# Reading a tryptophan-rich patch on profilin with a nanobody

The target is a profilin from the rotifer Brachionus, one of a family of small proteins best known for binding actin. The site is awkward: two exposed tryptophans and a tyrosine want greasy partners, but they sit among small polar side chains and stretches of open backbone that want hydrogen bonds. A binder has to bury the first without stranding the second. Everything below, poses and verdicts alike, is computed; nothing has been measured.

Target, profilin: MSWQGYVETLMATKSLTACGIFGHDGSVWATSQGFPMTAESIRQVVSSTLDSSKAASGVTVGNERYILVRGDPGVSVVLKKGQSGIVACRSAQCCIIALHDQTIKSEIALTHVGKIIDYLTKHGY

Starting nanobody (115 residues): QVQLQESGGGLVQAGGSLRLSCAASGSISSDNVRTWYRQAPGKQREWVATMLSNGGTFYASSVEGRFTLSRDNAKNTVYLQMNSLKPEDTAVYYCNLKWGLASYWGQGTQVTVSS

Predicted starting complex, target first:
Amino acid sequence: MSWQGYVETLMATKSLTACGIFGHDGSVWATSQGFPMTAESIRQVVSSTLDSSKAASGVTVGNERYILVRGDPGVSVVLKKGQSGIVACRSAQCCIIALHDQTIKSEIALTHVGKIIDYLTKHGY
Amino acid sequence: QVQLQESGGGLVQAGGSLRLSCAASGSISSDNVRTWYRQAPGKQREWVATMLSNGGTFYASSVEGRFTLSRDNAKNTVYLQMNSLKPEDTAVYYCNLKWGLASYWGQGTQVTVSS
């Protein structure tokens, strides 16, 4: 399965409005169509999965600011804007970032992302 | 096996332009992702730009507006047009190809921008 194939699998859950896979340096490996984050915000979220203080001031996507609500150092972060959110989870080589709207809880989005991360981790990514 | 060949590097004055090519050969599906990285002496490798299989492009903030990706699918080649070059763009430029979970690297092409 290709990196773009993992993005398509995540979007097929109907739980996300956007997602992407990024290297720990912020490099883009795959995204859904119209992925809304800038290179700067991608790097901020990626680094926050290691050290959540990197997102302590919030993360801006377009004109919307998401506030850090949970961080598991070296693993994941959850950011929220009302009922919408950003979830991210890191593996040894990459990070998946996913956005969801008010119809889905962040825990559900993170569960879908976590399954892909677990698979990648098993295969050395 | 997939092999990558970068070309188009050279010496250019500040403000000038170069076009790099990343040609892929071998058995390869169209859903691959091409990424340009660069590395200056004594520095860590730096992400520059990515072309997704669907044609989407992303650029590091240091090069956005100056560098442009394009591709020729018939030749399995991705191009990096580098305009308004600055001395800080001096580096060896590497092409990376991701296909499935595999990752392939070229040998690099030197770009030197004189002031």

Numbering runs sequentially along each chain, not by an antibody scheme.

## The starting interface

In the starting template, CDR2 and the framework cover one side of the site. The nanobody's Thr50 side chain hydrogen-bonds to the backbone of the target's Val28 and packs against it, Phe58 lies on Val28 and Thr31, and framework residues Tyr37 and Trp47 cover Ser27 and Val28. CDR3 covers the other side: Lys98 rests on Trp3 and Trp29, Gly100 makes a backbone hydrogen bond to Trp3, and Leu101 packs on Trp3 and Tyr125 while its backbone hydrogen-bonds to Tyr125.

## CDR2 over Val28 and Thr31

One mutant pairs two CDR2 edits, Thr50Met and Asn54Leu. It is much less likely to bind, by the model, which can no longer place the nanobody reliably. Thr50 had both a hydrogen bond and packing at Val28, while Asn54 had no steady contact. Methionine cannot replace the hydroxyl's hydrogen bond, a plausible cause, though the edits are not separated. The template stays.

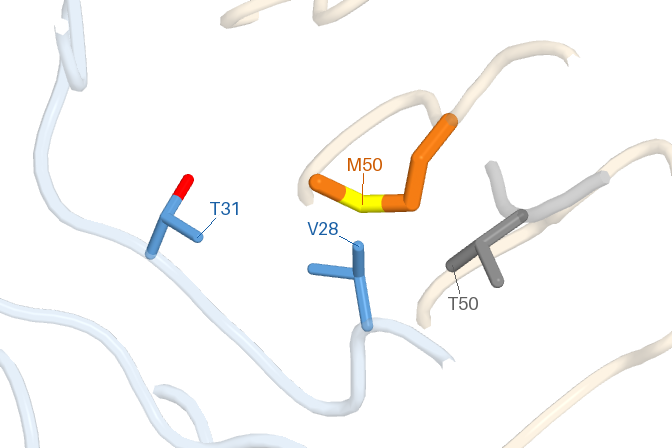
Thr50Met in close-up, old side chain gray and new one orange, with the target's Val28 and Thr31 in blue. These views use one predicted model apiece and draw its polar contacts as dashes; the description keeps to bonds found in a majority of the models.

The next mutant has a single CDR2 edit, Asn54Ile. It is predicted to be helpful, and becomes the template. Asn54 made no lasting contact; Ile54 packs on the target's Gln4, probably by offering more nonpolar surface to that side chain's carbon chain.

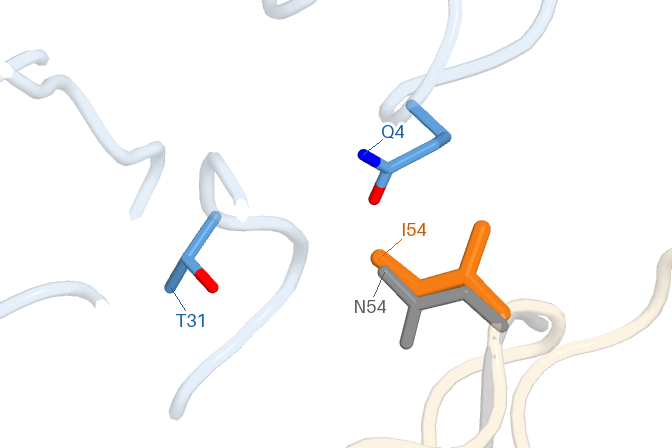
Asn54Ile in close-up, with the target's Gln4 and Thr31.

Another mutant joins Thr50Val and Phe58Val in CDR2 to Leu101Phe in CDR3. It is predicted to be very harmful, and the template is kept. The edits touch three established contacts: Thr50 at Val28, Phe58 on Val28 and Thr31, and Leu101 at Trp3 and Tyr125. Valine is close to threonine in size but lacks the hydroxyl, which may matter here; the blame cannot be divided.

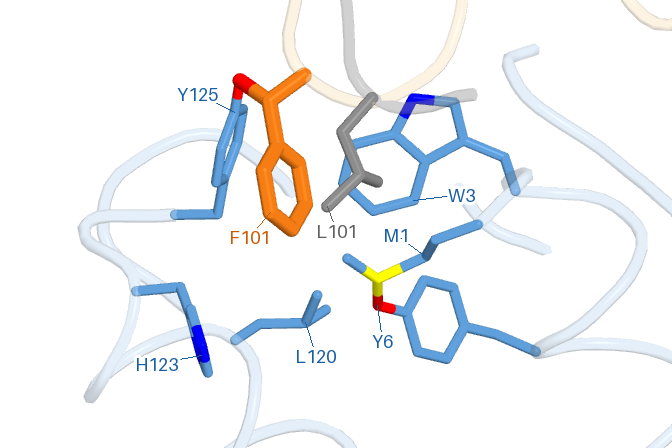
Leu101Phe in close-up, with the target's Met1, Trp3, Tyr6, Leu120, His123 and Tyr125.

Thr50Arg and Phe58Tyr come together in the next mutant. By the model it is far less likely to bind, with no dependable docking, so the template is unchanged. Arginine puts a long, charged side chain where a small one met Val28, a likely problem. Tyrosine keeps the aromatic ring but adds a polar group, and its own effect is unknown.

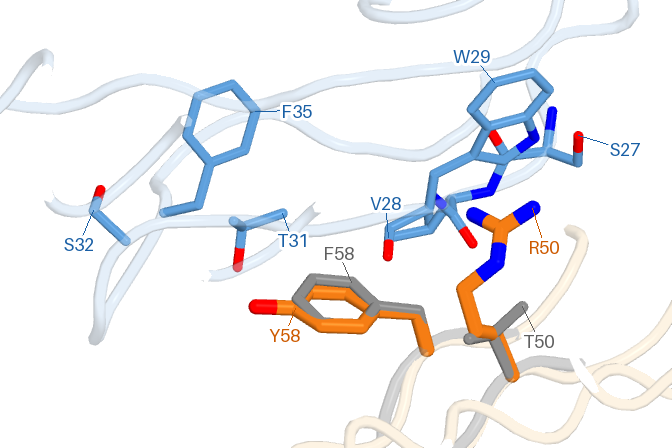
Thr50Arg and Phe58Tyr laid onto the earlier design's pose, with the target's Ser27, Val28, Trp29, Thr31, Ser32 and Phe35.

## CDR1 and CDR3 around the two tryptophans

Here the edits are Thr35Ser in CDR1 and Gly100Asn in CDR3. The mutant is more likely to bind, by the model, and both edits carry forward. Residue 35 touches the target's Val28 only lightly before and after. Residue 100 keeps slight contact with Met1 and Ser2 but loses its touch on Trp3. These small shifts do not explain the gain, nor show which edit supplies it.

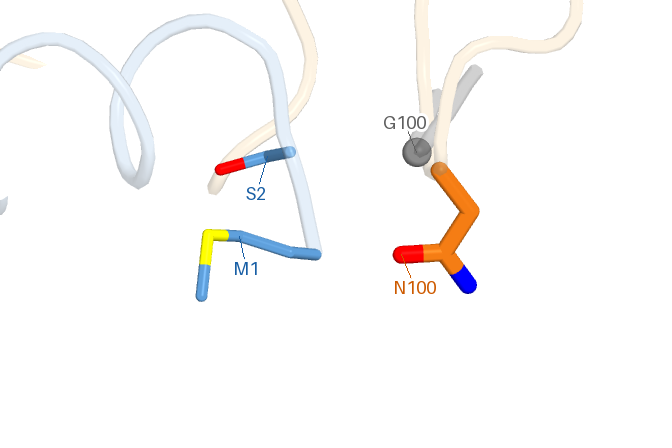
Gly100Asn in close-up, with the target's Met1 and Ser2.

The next mutant combines Val33Ile in CDR1 with Lys98Arg in CDR3. It is predicted to be severely harmful; the template stands. Val33 only grazes the target's Trp29, whereas Lys98 packs on both Trp3 and Trp29. Arginine keeps the positive charge, so charge alone evidently does not secure this spot, and its bulkier head group may fit less well. The added bulk at 33 could equally contribute.

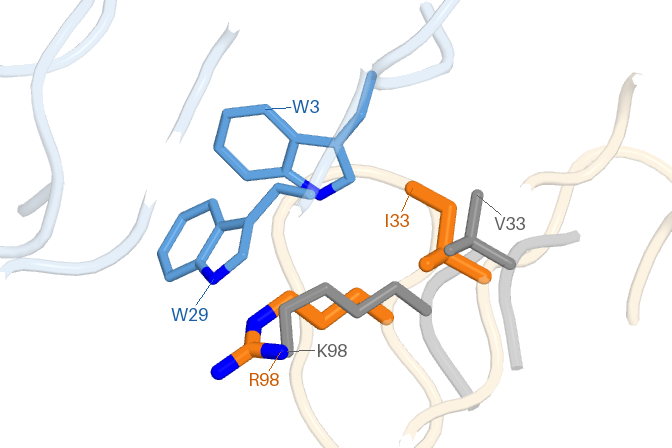
Lys98Arg and Val33Ile in close-up, with the target's Trp3 and Trp29.

Phe58Leu in CDR2 and Leu101Phe in CDR3 make up another mutant. It is much less likely to bind, by the model, and is set aside. Phe58 had been covering Val28 and Thr31, and Leu101 had been packing on Trp3, Tyr6 and Tyr125. Leucine is nonpolar but lacks phenylalanine's flat ring, a possible loss at 58; the pair leaves the cause open.

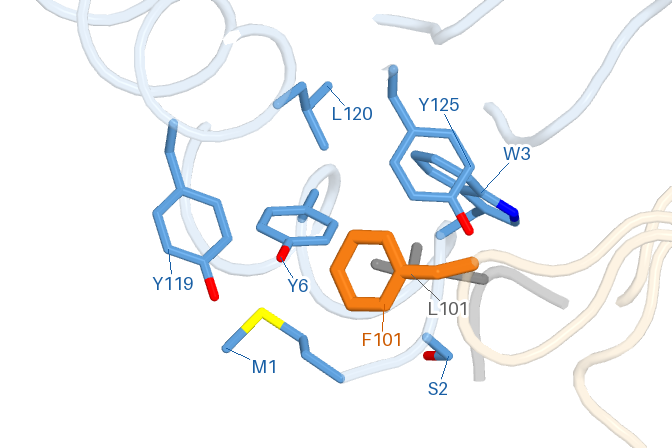
Leu101Phe in close-up, with the target's Met1, Ser2, Trp3, Tyr6, Tyr119, Leu120 and Tyr125.

Leu101Gly stands alone in the next mutant. It is predicted to be strongly harmful, and the template remains. Gly101 retains the backbone hydrogen bond to the target's Tyr125 but loses all packing on Trp3, Tyr6 and Tyr125; the nanobody's Trp47 gains contact with Ala39. The backbone bond evidently does not make up for the missing nonpolar side chain.

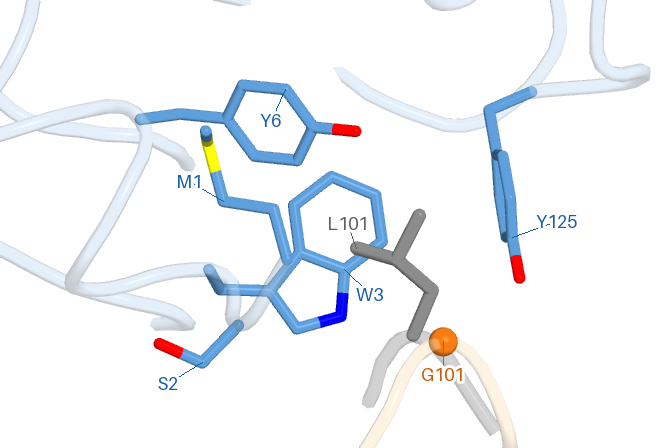
Leu101Gly in close-up, with the target's Met1, Ser2, Trp3, Tyr6 and Tyr125.

Lys98Pro is also tested by itself. By the model this mutant is far less likely to bind, and the template holds. Lysine's long carbon chain had lain against Trp3 and Trp29. Proline is shorter, uncharged and stiffens the loop, any of which could undo the fit.

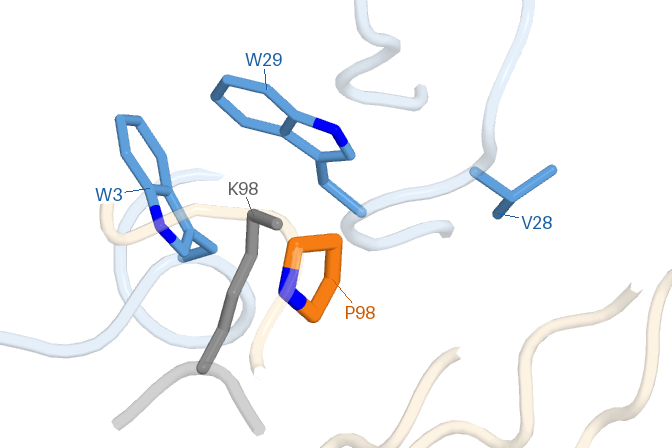
Lys98Pro laid onto the earlier design's pose, with the target's Trp3, Val28 and Trp29.

## CDR3 position 101 and its neighbors

Val33Ser and Ser35Thr in CDR1 join Leu101Ile in CDR3. This mutant is predicted to be harmful, though not drastically, and the template is retained. Residues 33 and 35 keep their faint contacts with Trp29 and Val28. Ile101 keeps its packing and backbone hydrogen bond at Tyr125 but gives up Trp3 and Tyr6, a reduction in nonpolar contact that may explain the drop.

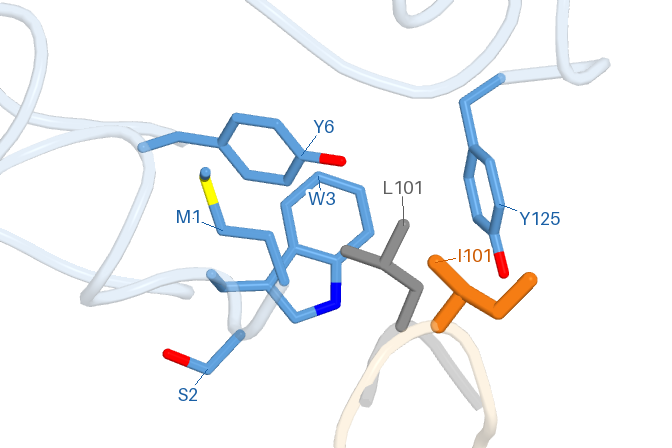
Leu101Ile in close-up, with the target's Met1, Ser2, Trp3, Tyr6 and Tyr125.

The next mutant carries Thr50Ile and Ser53Val in CDR2 with Leu101Met in CDR3. It is predicted to be very harmful, and the template does not change. Ser53 had only brushed the target's Gln4, but Thr50 and Leu101 were both well engaged. Isoleucine, too, lacks the hydroxyl that bonded to Val28's backbone, a likely weakness, although Leu101Met changes a second key contact.

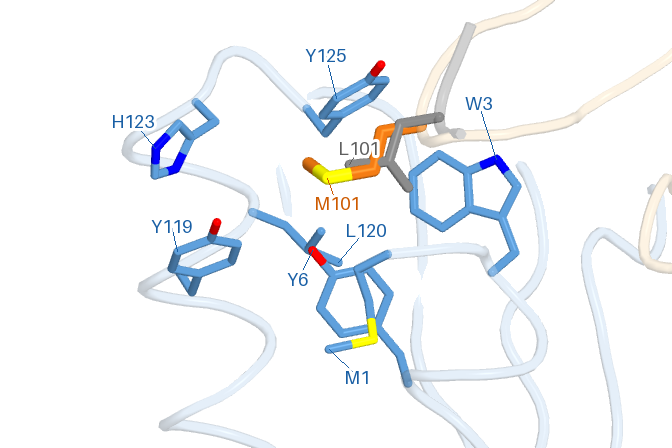
Leu101Met in close-up, with the target's Met1, Trp3, Tyr6, Tyr119, Leu120, His123 and Tyr125.

Val33Ser in CDR1, Ile54Asn in CDR2 and Leu101Ile in CDR3 are combined next. The mutant is more likely to bind, by the model, and all three edits enter the template, returning position 54 to its original asparagine. Ile101 now packs on Trp3 and Tyr125, without the earlier Tyr6 packing or backbone hydrogen bond. Asn54 exchanges packing on Gln4 for light touches on Gln4, Thr31 and Gln33. The contacts do not account for the gain, and the edits remain unseparated.

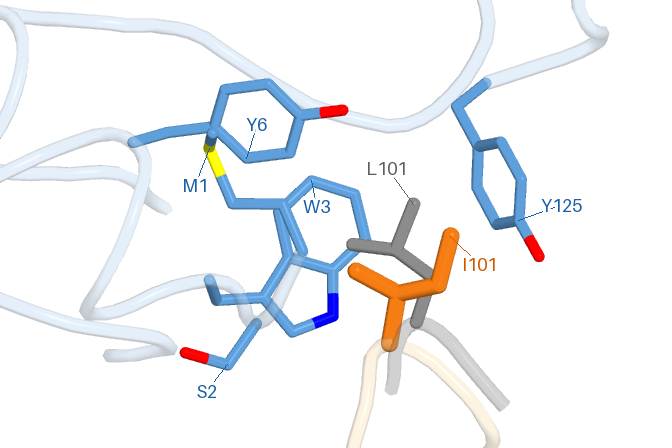
Leu101Ile in close-up, with the target's Met1, Ser2, Trp3, Tyr6 and Tyr125.

## CDR1 beside Trp29 and the N-terminus

Two CDR1 edits, Asp31Ser and Ser35Tyr, form the next mutant. It is predicted to be severely harmful, so neither is kept. Yet Tyr35 gains packing on Trp29 and a hydrogen bond to its backbone, while Asn100 and Ile101 gain backbone hydrogen bonds to Met1 and Tyr125. Against that, Asp31 loses its light touch on Ser2 and Gln4, and Ile101 comes off Trp3. The much larger side chain at 35 may force that rearrangement.

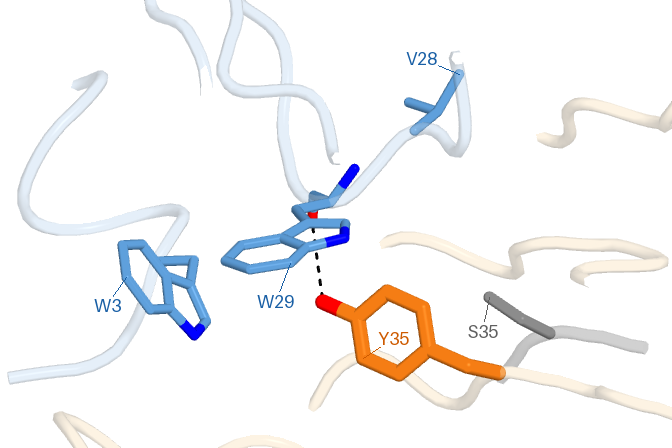
Ser35Tyr in close-up, with the target's Trp3, Val28 and Trp29.

Asp31Gln and Ser33Phe in CDR1 accompany Phe58Val in CDR2. By the model this mutant is much less likely to bind, and the template stays. Residues 31 and 33 had made only light contacts, whereas Phe58 was packed on Val28 and Thr31. Valine offers less surface there, a reasonable suspect, but bulky Phe33 is another.

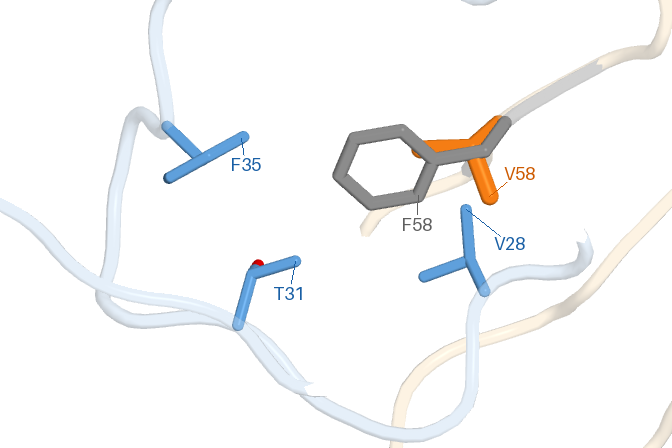
Phe58Val laid onto the earlier design's pose, with the target's Val28, Thr31 and Phe35.

## The tip of CDR3

Ile101Phe is a lone edit. It is predicted to be harmful, and isoleucine stays in the template. Phe101 packs on Leu120, His123 and Tyr125 and adds a backbone hydrogen bond to Tyr125; Asp31 and Asn100 also gain contacts, with Ser2 and Trp3. But residue 101 leaves Trp3, and so does Lys98. The larger ring probably suits a different arrangement, at Trp3's expense.

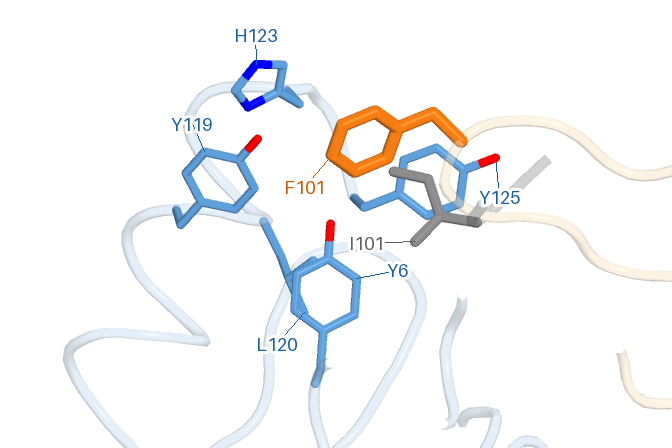
Ile101Phe, the old binder laid onto the new pose, with the target's Tyr6, Tyr119, Leu120, His123 and Tyr125.

Asn100Leu is likewise tested alone. The mutant is less likely to bind, by the model, and asparagine is kept. Leu100 gains a backbone-to-backbone hydrogen bond with Trp3 but loses the light contact with Met1 and Ser2. A greasy side chain may be less at ease than a polar one in this partly polar spot.

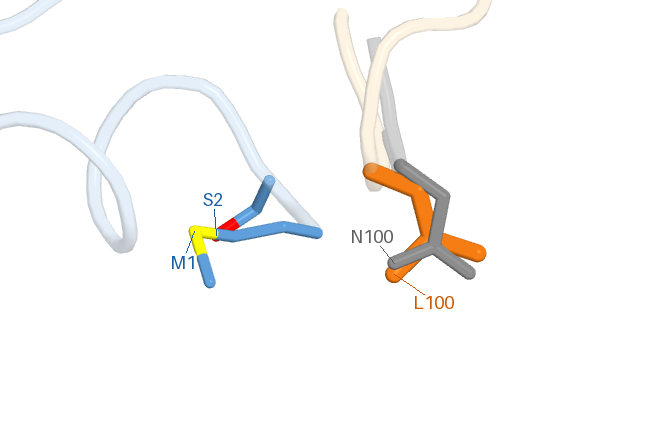
Asn100Leu in close-up, with the target's Met1 and Ser2.

Asp31Glu in CDR1, Leu52Ile in CDR2 and Ile101Leu in CDR3 come together next. The mutant is predicted to be very harmful, and the template is unchanged. Leu101 regains Tyr6 and the backbone bond to Tyr125, but Ile52 keeps only Thr31, where Leu52 also covered Val28 and Ala30. Glu31 now sits near the target's Glu8, and that like-charge repulsion may contribute.

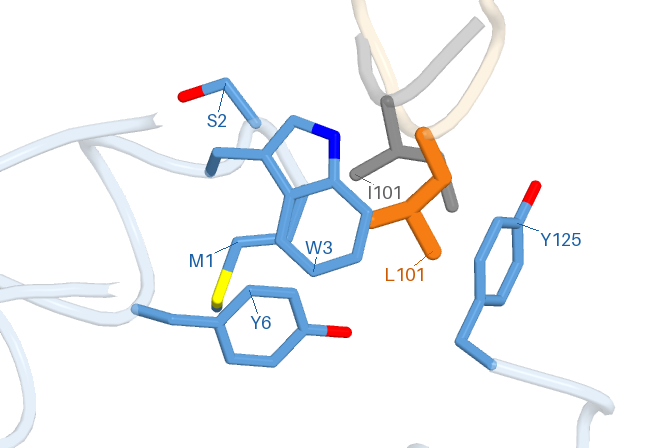
Ile101Leu in close-up, with the target's Met1, Ser2, Trp3, Tyr6 and Tyr125.

Asn100Gly and Ile101Gly strip two neighboring CDR3 side chains. By the model the mutant is far less likely to bind, and the template remains. Gly100 only grazes Met1; Gly101 makes a backbone hydrogen bond to Tyr125 but no longer packs on Trp3 or Tyr125. Lost nonpolar surface at 101 is the likelier cause, as with the earlier glycine there.

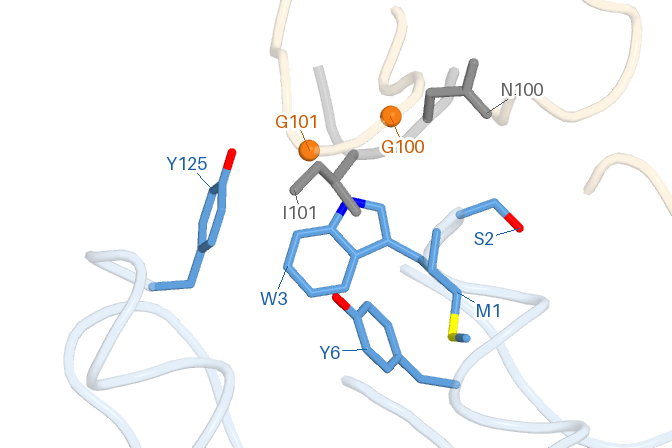
Ile101Gly and Asn100Gly in close-up, with the target's Met1, Ser2, Trp3, Tyr6 and Tyr125.

## The finished complex

The best design is therefore the template that came out of the Val33Ser, Ile54Asn and Leu101Ile mutant. It differs from the start by Val33Ser, Thr35Ser, Gly100Asn and Leu101Ile, and is predicted to be a far better binder.

Final nanobody: QVQLQESGGGLVQAGGSLRLSCAASGSISSDNSRSWYRQAPGKQREWVATMLSNGGTFYASSVEGRFTLSRDNAKNTVYLQMNSLKPEDTAVYYCNLKWNIASYWGQGTQVTVSS

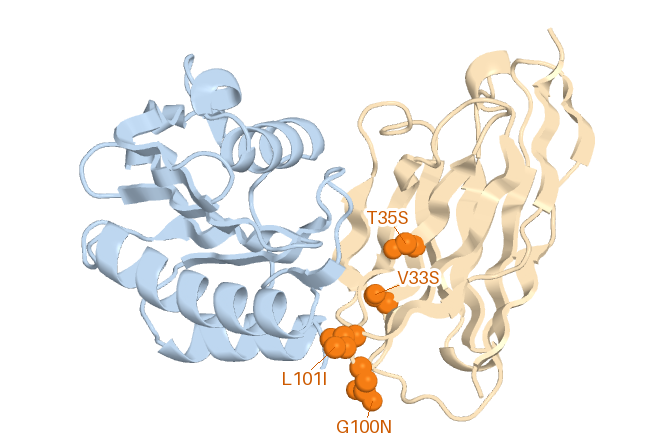
The whole final complex, target pale blue and binder pale orange, with the side chains that differ from the start as orange spheres.

## What this site wants from a binder

The predictions favor a nonpolar side chain of middling size at position 101, against Trp3 and Tyr125. Glycine fails there even by itself, and phenylalanine by itself is worse than isoleucine. Leucine and isoleucine both appear in good templates, and no mutant compares them alone.

At 98, they favor keeping lysine across Trp3 and Trp29. Proline fails alone; arginine fails only alongside another edit, so its verdict is less certain.

At 50, small threonine, which both packs and hydrogen-bonds at Val28, is the safest choice. At 58, it is phenylalanine over Val28 and Thr31. Every replacement at either position does badly, but always in company, so these are strong hints rather than proof. Leu52, spanning Val28, Ala30 and Thr31, deserves similar caution.

Around the edges, asparagine at 100 is favored over leucine, and small serines at 33 and 35 sit well in the final design, though their separate effects are unknown. Position 54 depends on context: isoleucine helps by itself, yet asparagine returns within a better combination. At 31, avoid bringing an acid closer to Glu8.

Above all, a gained hydrogen bond is a poor trade here if it costs the packing on Trp3.